# Reviewing a minibinder against a DUF4258 domain

## The starting design and how it sits

The target is a bacterial DUF4258 domain-containing protein; DUF marks a domain of unknown function. The binder is a 79-residue minibinder. Structures and outcomes here are computed, not measured: each effect comes from comparing the interface scores that a structure prediction model gives. Whether any of these designs binds in reality is unknown.

Target sequence: MINHILSLIDNNEYYITQHAHIEMYEELYTIEDVILGIKNGEIIEQYPEHKRGPCCLISGKTNKNRPIHIVTTTTQEKLIIITVYEPTKPKWISPTKRG

Starting design: NDEIRMLNFPVAKSGIQVMLVEHDGKYYLEIVDKKGNVRVYELTEEQKERAMREIERAKEEYAQGKPFDVERFLREVLR

This is the structural model for those sequences.
């Protein structure tokens, strides 16, 4: 699953929603932060019933050790980065555990 | 259309992010400075092709230890 996501990124076959694009600017994440977060992250939740098709939540870290959550499509030939945010309390008591 | 196509891997030099994107058949160059301020330029097809070449050149120069000069980059792309 992660290997498919990474292959689409490497082939420039990926998109970002306007919502995720705005979130990146508001949270001061670069697209490099997002890509690194995917490459070094782990899938912690899956959403098979999402309106854009099956997607997942990836928990990763940036080069500066800042936690990042990325929601992205999983199995489609079109990779869409749906949401990007920093996991914070109280909803997230750690980057991988809900509160 | 709420989806933005990423046309190239962005160049982040000295805390400055450069992105080349396509949305609704138009090309844009987005520059984000260290403070998060965004500059957006709509590009012609010719300028988009120059941007692709200048991003690759900037990556090569960075690998050689050269500093990234965003204003020179913009002059070359927007020429």
């Amino acid at each position: 699953m992660i290997n498919h996501i990474l292959s689409l990124i490497d082939n420039n076959e990926y998109y970002i929603t306007q919502h995720a694009h705005i979130e990146m600017y508001e949270e001061l994440y670069t697209i490099e932060d997002v890509i690194l977060g995917i490459k070094n992250g782990e899938i912690i939740e899956q959403y098979p019933e999402h309106k854009r098709g099956p997607c997942c939540l990836i928990s990763g870290k940036t080069n500066k050790n800042r936690p990042i959550h990325i929601v992205t499509t999983t199995t489609q030939e079109k990779l869409i980065i749906i949401t990007v945010y920093e996991p914070t309390k109280p909803k997230w008591i750690s980057p991988t555990k809900r509160g | 259309n709420d989806e933005i196509r990423m046309l190239n891997f962005p160049v982040a030099k000295s805390g400055i992010q450069v992105m080349l994107v396509e949305h609704d058949g138009k090309y844009y160059l987005e520059i984000v400075d260290k403070k998060g301020n965004v500059r957006v330029y709509e590009l012609t097809e010719e300028q988009k092709e120059r941007a692709m070449r200048e991003i690759e050149r900037a990556k090569e120069e960075y690998a050689q230890g050269k500093p990234f000069d965003v204003e020179r980059f913009l002059r070359e792309v927007l020429r």

The binder lays its first strand beside a target strand. Binder residues I4 and M6 pair backbone to backbone with the target's I16 and Y14, and their side chains rest on a mostly greasy surface that includes the target's Y14, I16 and I31. At the front end, D2 and E3 carry negative charge close to the target's R52, and E3 also reaches K78. At the other end of the strand, F9 lies against the target's E32 and I35, with P10 against I31.

Strands two to four complete the contact. Q17 touches the target's T30 and hydrogen-bonds to the backbone of I31, M19 covers Y25 and I31, and H23 meets Q18. On strand three, E30 hydrogen-bonds to the target's H21 and Y25, while V32 and V38 lean on Y25. Helix 1 holds none of the listed contacts.

Each variant below is built on the current lead, which at first is this starting design.

## Along the first strand, and across to E30

The first variant carries one mutation, F9→L, at the far end of strand one. The phenylalanine packs against the target's E32 and I35. Computed binding goes down, and the current lead stays. The model does not place the variant reliably, so its new contacts cannot be read. A likely reason is that leucine is greasy but lacks the flat aromatic ring.

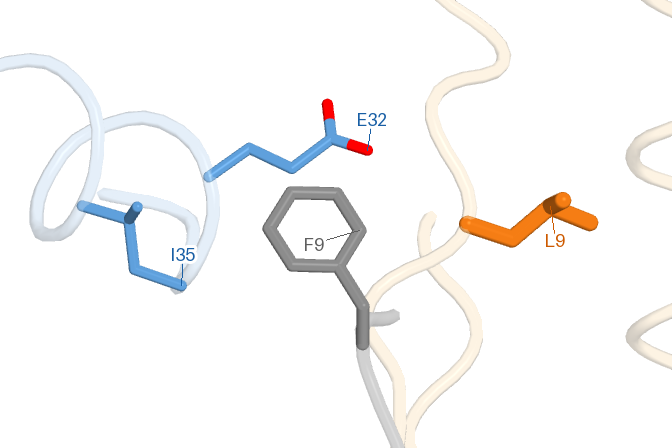
Close-up of F9→L laid onto the earlier design's pose, with the old side chain in gray, the new one in orange and target residues E32 and I35 in blue. Here and below, any dashes link polar atoms that lie close in one sampled model; the text follows the consensus of the predictions, so the two can differ.

The next variant pairs R5→H with V11→I, both on strand one. R5 lies against the target's Y15; V11 has no lasting contact with the target. The modelled interface deteriorates, and neither mutation is kept. The predicted placement is too uncertain to say what H5 or I11 touches. Histidine is shorter than arginine and less reliably charged, which may matter, but the pair leaves the cause open.

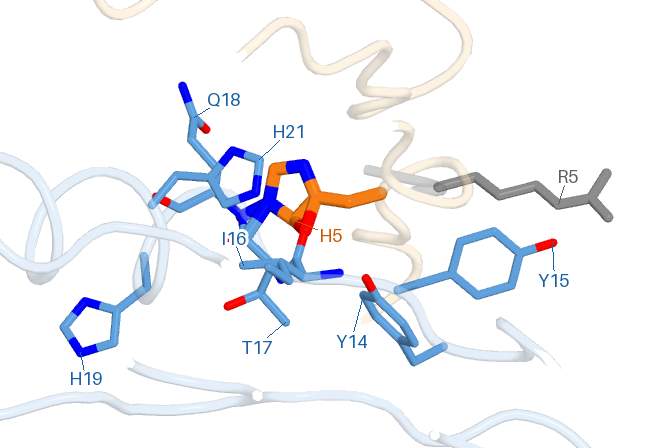
Close-up of R5→H, with target residues Y14, Y15, I16, T17, Q18, H19 and H21 drawn.

L7→A also falls on strand one. L7 comes only loosely near the target's N12. This variant sees its computed binding go down, so L7 remains. No dependable pose comes with the result, and the slight contact with N12 does not explain it. Alanine does give up most of leucine's greasy bulk, which may matter within the binder itself.

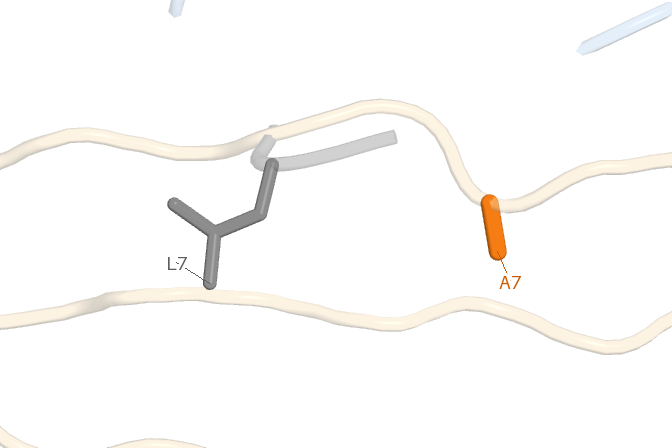
Close-up of L7→A laid onto the earlier design's pose, with no target residue near enough to be drawn.

Another variant joins E30→Q on strand three to K35→A in a loop. E30 hydrogen-bonds to the target's H21 and Y25, whereas K35 touches nothing on the target for long. Here the modelled interface deteriorates and the lead is unchanged. The new contacts are unclear. Glutamine matches glutamate in size but has no negative charge, a plausible cost beside a histidine that can be positive; K35→A may also contribute.

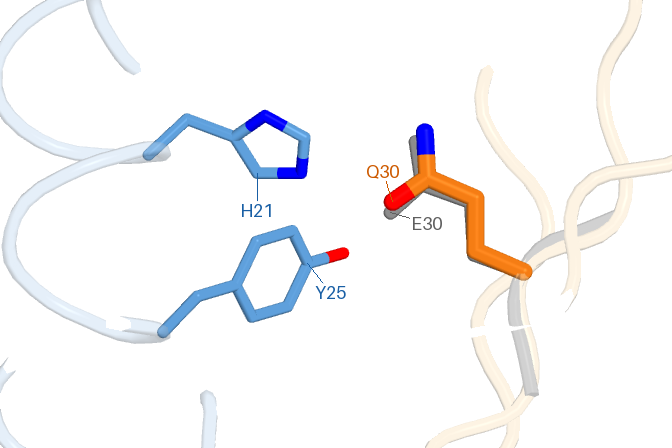
Close-up of E30→Q laid onto the earlier design's pose, with target residues H21 and Y25 drawn.

## The front end of strand one

This variant combines E3→L and M6→V. E3 forms salt bridges with the target's R52 and K78. M6 pairs through its backbone with Y14 and packs on the target's Y14, I16 and I31. Computed binding goes up, and both mutations are carried into the current lead. L3 now packs on the target's Y15, T17 and I80, while V6 keeps its backbone pairing and its contact with Y14 and I16 but gives up I31. Greasy contact at position 3 may repay the lost charge pairs, though the two mutations are not separated.

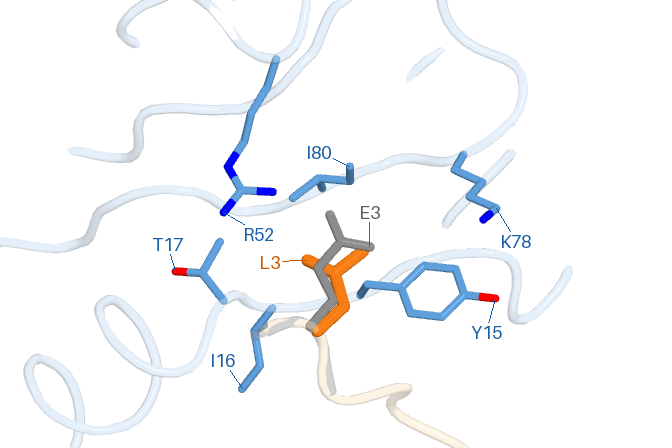
Close-up of E3→L, with target residues Y15, I16, T17, R52, K78 and I80 drawn.

Next, I4→K comes together with V6→I. I4 pairs through its backbone with the target's I16 and packs on I16, Q18 and H21; V6 pairs with Y14 and packs on Y14 and I16. The modelled interface deteriorates sharply, and I4 and V6 stay. The model offers no trustworthy view of the new side chains. Lysine would put a positive charge where a greasy side chain met the target's I16, which is the likelier cost, but V6→I cannot be cleared.

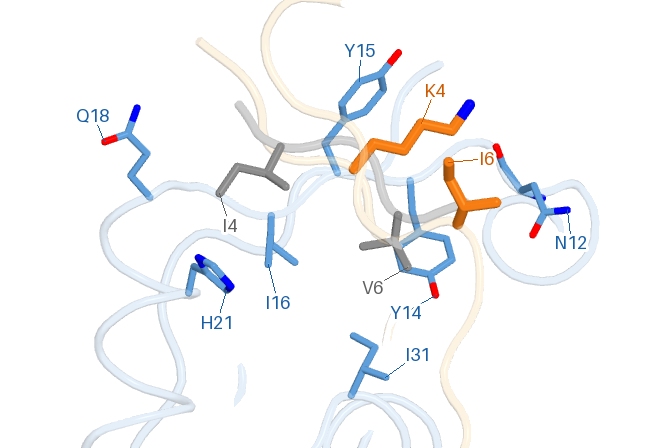
Close-up of I4→K and V6→I laid onto the earlier design's pose, with target residues N12, Y14, Y15, I16, Q18, H21 and I31 drawn.

D2→N is tested alone in the loop ahead of strand one. D2 pairs through its backbone with the target's Q18, and its side chain forms a salt bridge with R52. With asparagine in place, computed binding goes down, and D2 is retained. N2 keeps the backbone pairing but loses the salt bridge. Nearby, N1 loses its backbone hydrogen bond to Q18, and I4 no longer packs on that residue. The simplest inference is that neutral asparagine cannot replace the negative charge facing R52.

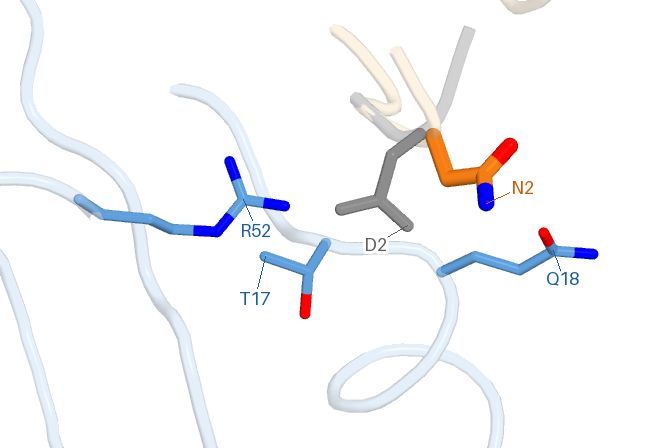
Close-up of D2→N, with target residues T17, Q18 and R52 drawn.

## The first two strands together

One variant changes both R5→M and F9→N. In the current lead, R5 hydrogen-bonds to the backbone of the target's N12 and packs on Y15, while F9 only grazes I35. Computed binding drops a long way, and neither change is adopted. The new contacts cannot be resolved. Methionine has neither arginine's charge nor its hydrogen-bonding groups, and asparagine has no aromatic ring; either loss could contribute.

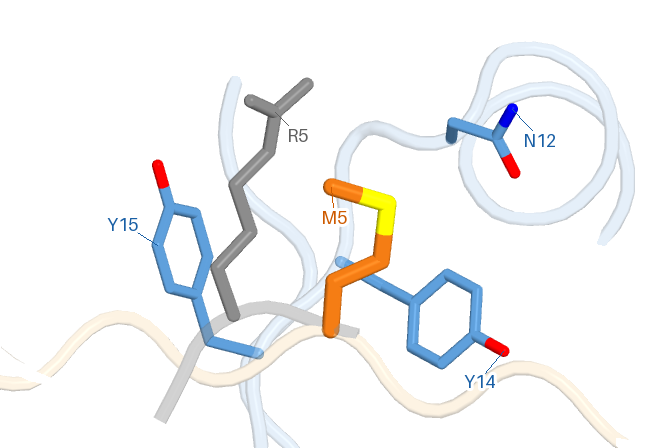
Close-up of R5→M laid onto the earlier design's pose, with target residues N12, Y14 and Y15 drawn.

A triple variant follows: I4→L, F9→Q and, on strand two, M19→R. I4 pairs with the target's I16 and packs on I16, Q18 and H21, F9 remains loosely near I35, and M19 packs on I31. The modelled interface deteriorates heavily, so all three original residues stay. No pose is firm enough to describe. Placing arginine's charge where methionine met the target's greasy I31 is a reasonable suspect, but three mutations at once prevent any firm assignment.

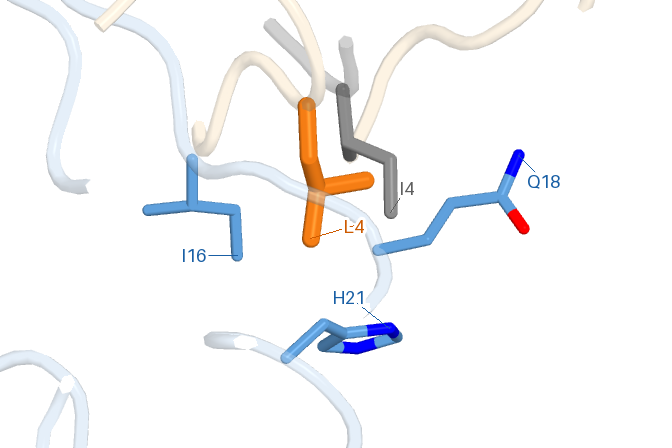
Close-up of I4→L laid onto the earlier design's pose, with target residues I16, Q18 and H21 drawn.

I4→S is then paired with V11→H. I4 still has its backbone pairing with the target's I16 and its packing on I16, Q18 and H21; V11 lightly meets E32. For this pair, computed binding goes far down, leaving the lead as it was. The predicted arrangement is again indistinct. Serine is small and polar, so it probably gives up greasy contact with I16, though V11→H may share the blame.

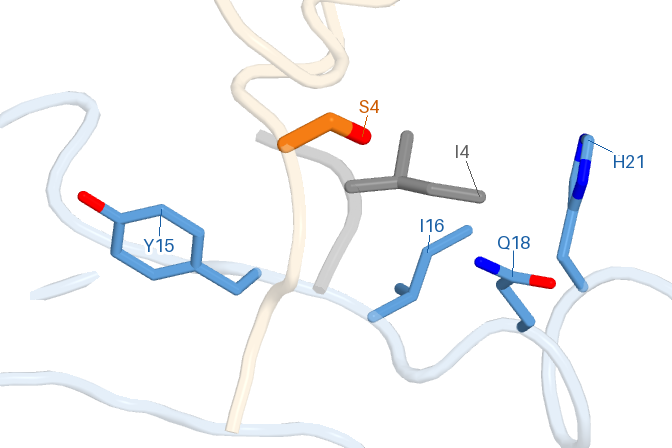
Close-up of I4→S laid onto the earlier design's pose, with target residues Y15, I16, Q18 and H21 drawn.

Position 4 changes once more, as I4→E, alongside Q17→F on strand two. I4 holds the same contacts as before, and Q17 packs on the target's T30. The result is a large fall in the modelled interface, and both mutations are dropped. Where the new side chains settle is not clear. Glutamate puts a negative charge in place of a greasy contact with the target's I16, a likely cost, but the effect of Q17→F is not isolated.

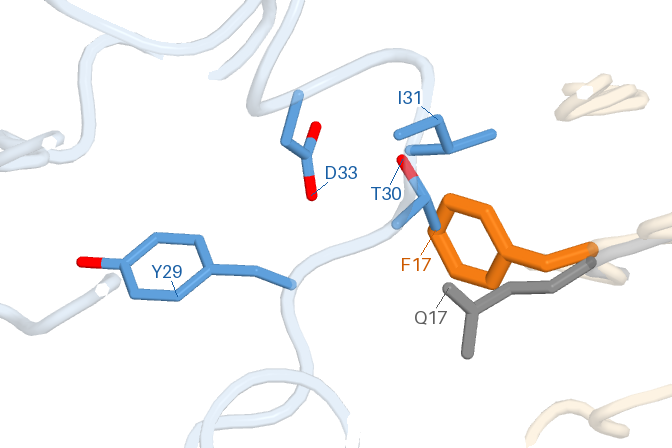
Close-up of Q17→F laid onto the earlier design's pose, with target residues Y29, T30, I31 and D33 drawn.

## The far end of strand one, with the outer positions

F9→H is a single mutation. In the current lead, F9 makes only slight contact with the target's I35. Computed binding goes up, and H9 enters the lead. H9 itself has no lasting contact with the target, so the gain is not explained at the mutated position. Elsewhere, binder R5 gains a salt bridge with the target's E13, an attraction between opposite charges that may help.

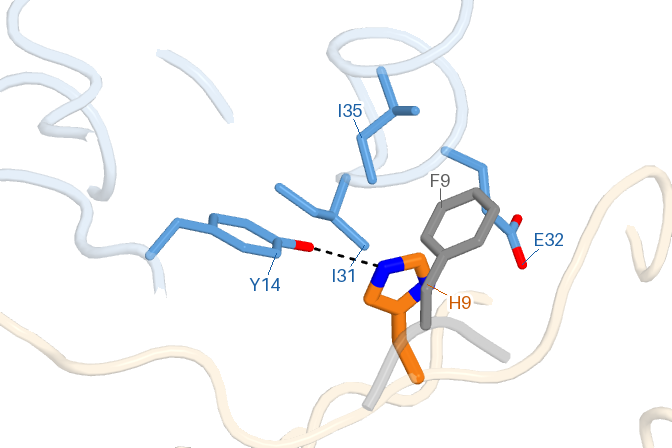
Close-up of F9→H, with target residues Y14, I31, E32 and I35 drawn.

The next variant has H9→F, restoring the starting residue, together with V40→A on strand four and E45→K on helix 1. None of the three old residues has a lasting contact with the target. The modelled interface improves, and all three mutations carry forward. F9 now packs on the target's I31, E32 and I35; R5 hydrogen-bonds to the backbone of N12, and V6 reaches I31. A40 and K45 still touch nothing. Greasy contact between F9 and the two isoleucines may help, but the three mutations arrive together.

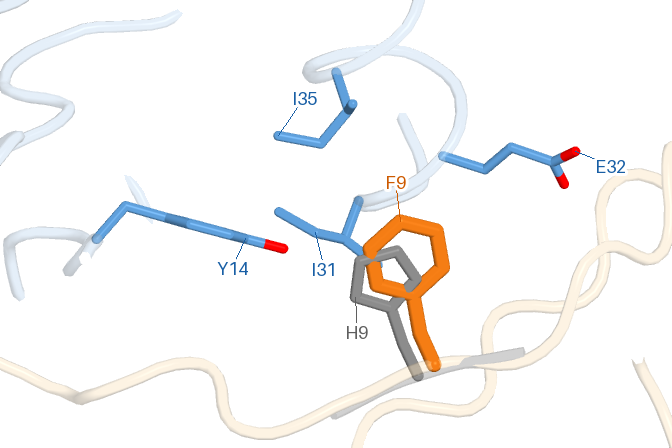
Close-up of H9→F, with target residues Y14, I31, E32 and I35 drawn.

P10→F is joined by A63→K on helix 1. P10 barely meets the target's E32, and A63 is clear of the target. Computed binding goes up, and the lead takes on both. Neither new side chain has a lasting contact with the target. V11 now packs on T30 and E30 on Y25, but V6 loses its backbone pairing with Y14 and its packing on I16, and A12 loses a backbone hydrogen bond to E32. With contacts both gained and lost, the cause remains open.

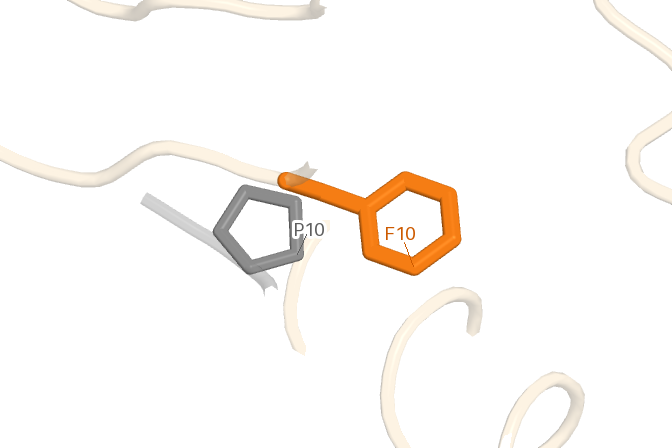
Close-up of P10→F, with no target residue near enough to be drawn.

## Strand two, beside the contact surface

V18→I adds one carbon to a greasy side chain on strand two. V18 has no lasting contact with the target. Computed binding holds level, so the current lead keeps valine. I18 also stays clear of the target, though V6 packs on the target's I16 again. That regained contact brings no clear overall gain.

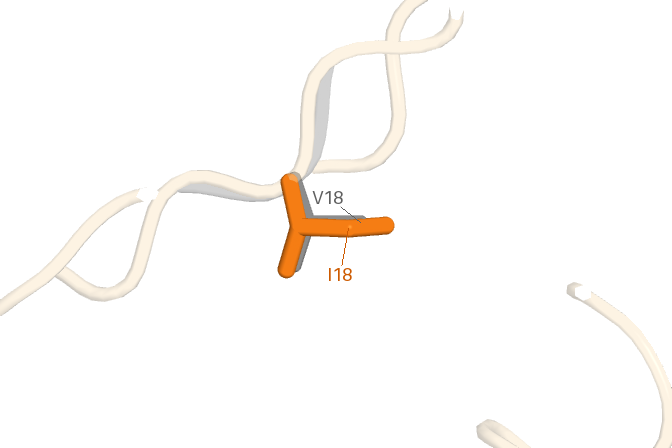
Close-up of V18→I, with no target residue near enough to be drawn.

V21→I makes the same exchange further along the strand. V21, too, has no lasting contact with the target. This time the modelled interface improves, and I21 joins the lead. The new side chain lightly touches the target's H21. Isoleucine's extra bulk may account for that touch, but so slight a contact explains the gain only tentatively.

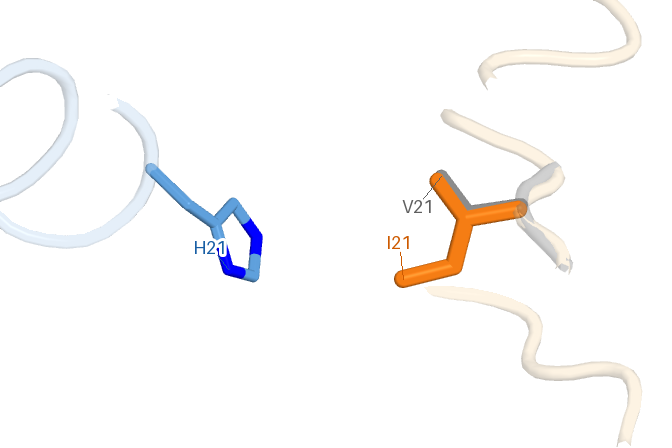
Close-up of V21→I, with target residue H21 drawn.

## Position 30, facing H21 and Y25

E30→L changes only the glutamate on strand three. In the current lead, E30 hydrogen-bonds to the target's H21 and Y25 and also packs on Y25. Computed binding goes down by a large margin, and glutamate stays. L30 only skims H21 and Y25. Leucine is greasy and uncharged, so it cannot make the side-chain hydrogen bonds that glutamate supplies.

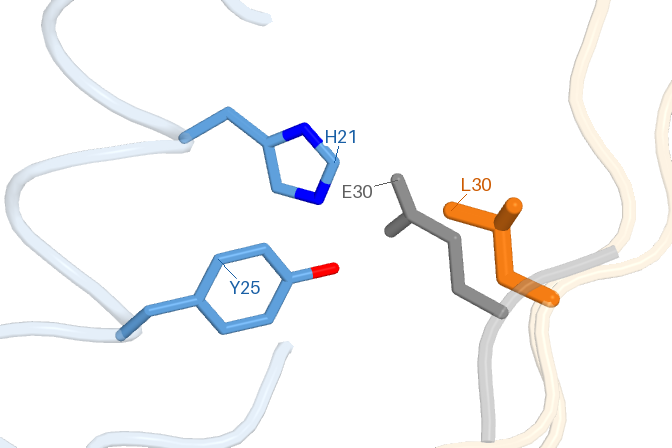
Close-up of E30→L, with target residues H21 and Y25 drawn.

A further variant couples V6→L with E30→Q. V6 packs on the target's Y14, I16 and I31, and E30 has the contacts just described. The modelled interface deteriorates greatly, so neither mutation is kept. L6 meets the same three residues, and Q30 keeps its hydrogen bonds to H21 and Y25 but no longer packs on Y25. Q17 gains a hydrogen bond to T30, while L3 loses Y15 and R5 loses the backbone of N12. Since Q30 keeps its hydrogen bonds, the missing negative charge may matter, but V6→L clouds the reading.

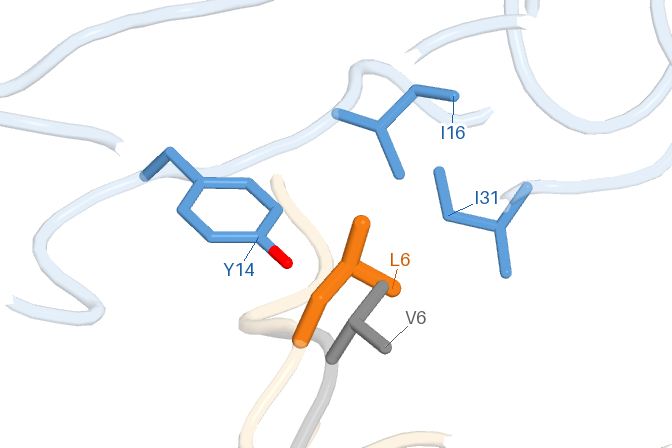
Close-up of V6→L, with target residues Y14, I16 and I31 drawn.

E30→D keeps the negative charge on a shorter side chain. E30 has the same hydrogen bonds to the target's H21 and Y25, plus its packing on Y25. Computed binding falls far, and the lead keeps E30. The binder shifts in its predicted pose, and D30 has no lasting contact with the target. Aspartate is one carbon shorter, so reach probably matters as well as charge.

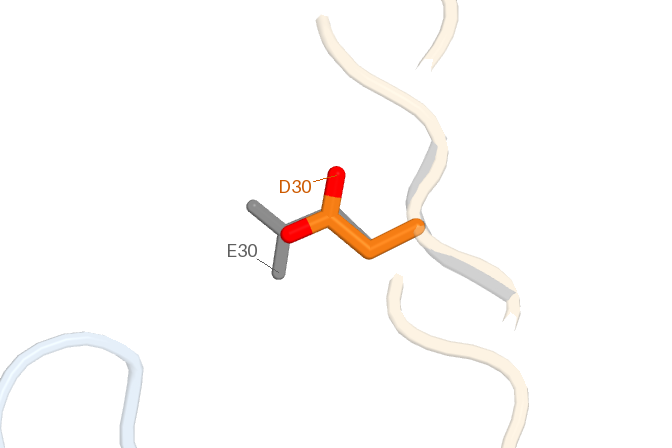
Close-up of E30→D, with the old binder laid onto the new pose and no target residue near enough to be drawn.

## What this target wants from a binder

The best design is the lead formed when V21→I is added. Relative to the start, it carries E3→L, M6→V, P10→F, V21→I, V40→A, E45→K and A63→K, and its computed binding is far better.

Final design: NDLIRVLNFFVAKSGIQVMLIEHDGKYYLEIVDKKGNVRAYELTKEQKERAMREIERAKEEYKQGKPFDVERFLREVLR

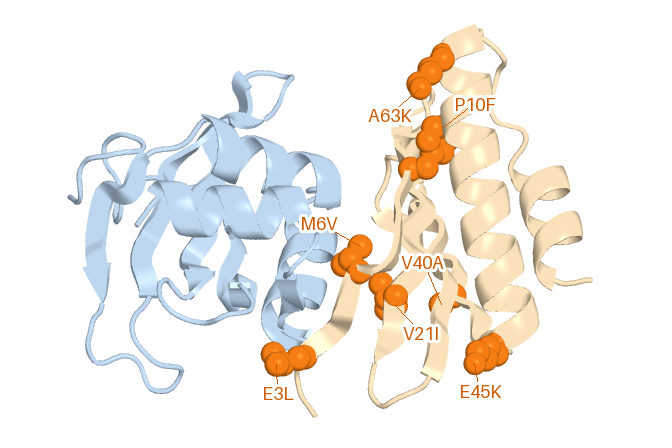
The whole final complex, with the target in pale blue, the binder in pale orange and the side chains that differ from the start shown as orange spheres.

The predictions favor a first strand that is greasy where it meets the target's Y14, Y15, I16, I31 and I80. L3, I4 and V6 fill that role. Isoleucine at position 4 has the broadest support: lysine, leucine, serine and glutamate all accompany large falls, though never alone. L3 and V6 arrive together, so their shares are unknown.

Charge is favored at particular points. D2 faces R52, and neutral asparagine alone lowers computed binding. Glutamate at position 30 suits H21 and Y25: leucine and shorter aspartate each cause a large fall alone, while glutamine accompanies a fall in both of its pairings. R5 also looks worth keeping, although histidine and methionine were tried only in company.

At position 9, the predictions favor an aromatic ring. Leucine alone does worse, histidine alone does better, and the return to phenylalanine does better still, alongside two other changes. Asparagine and glutamine appear only in variants that fall far.

Keeping L7 is favored too, though its contacts do not say why. On strand two, I21 helps modestly in contact terms, while the same swap at 18 changes nothing clear. Q17 beside T30 and M19 against I31 are sensible to retain, but their replacements were never isolated. Nor are the separate effects of F10, A40, K45 and K63 known.

The main things to avoid are charged or small polar side chains at position 4, loss of the acid at position 2, and any shortening or neutralizing of E30.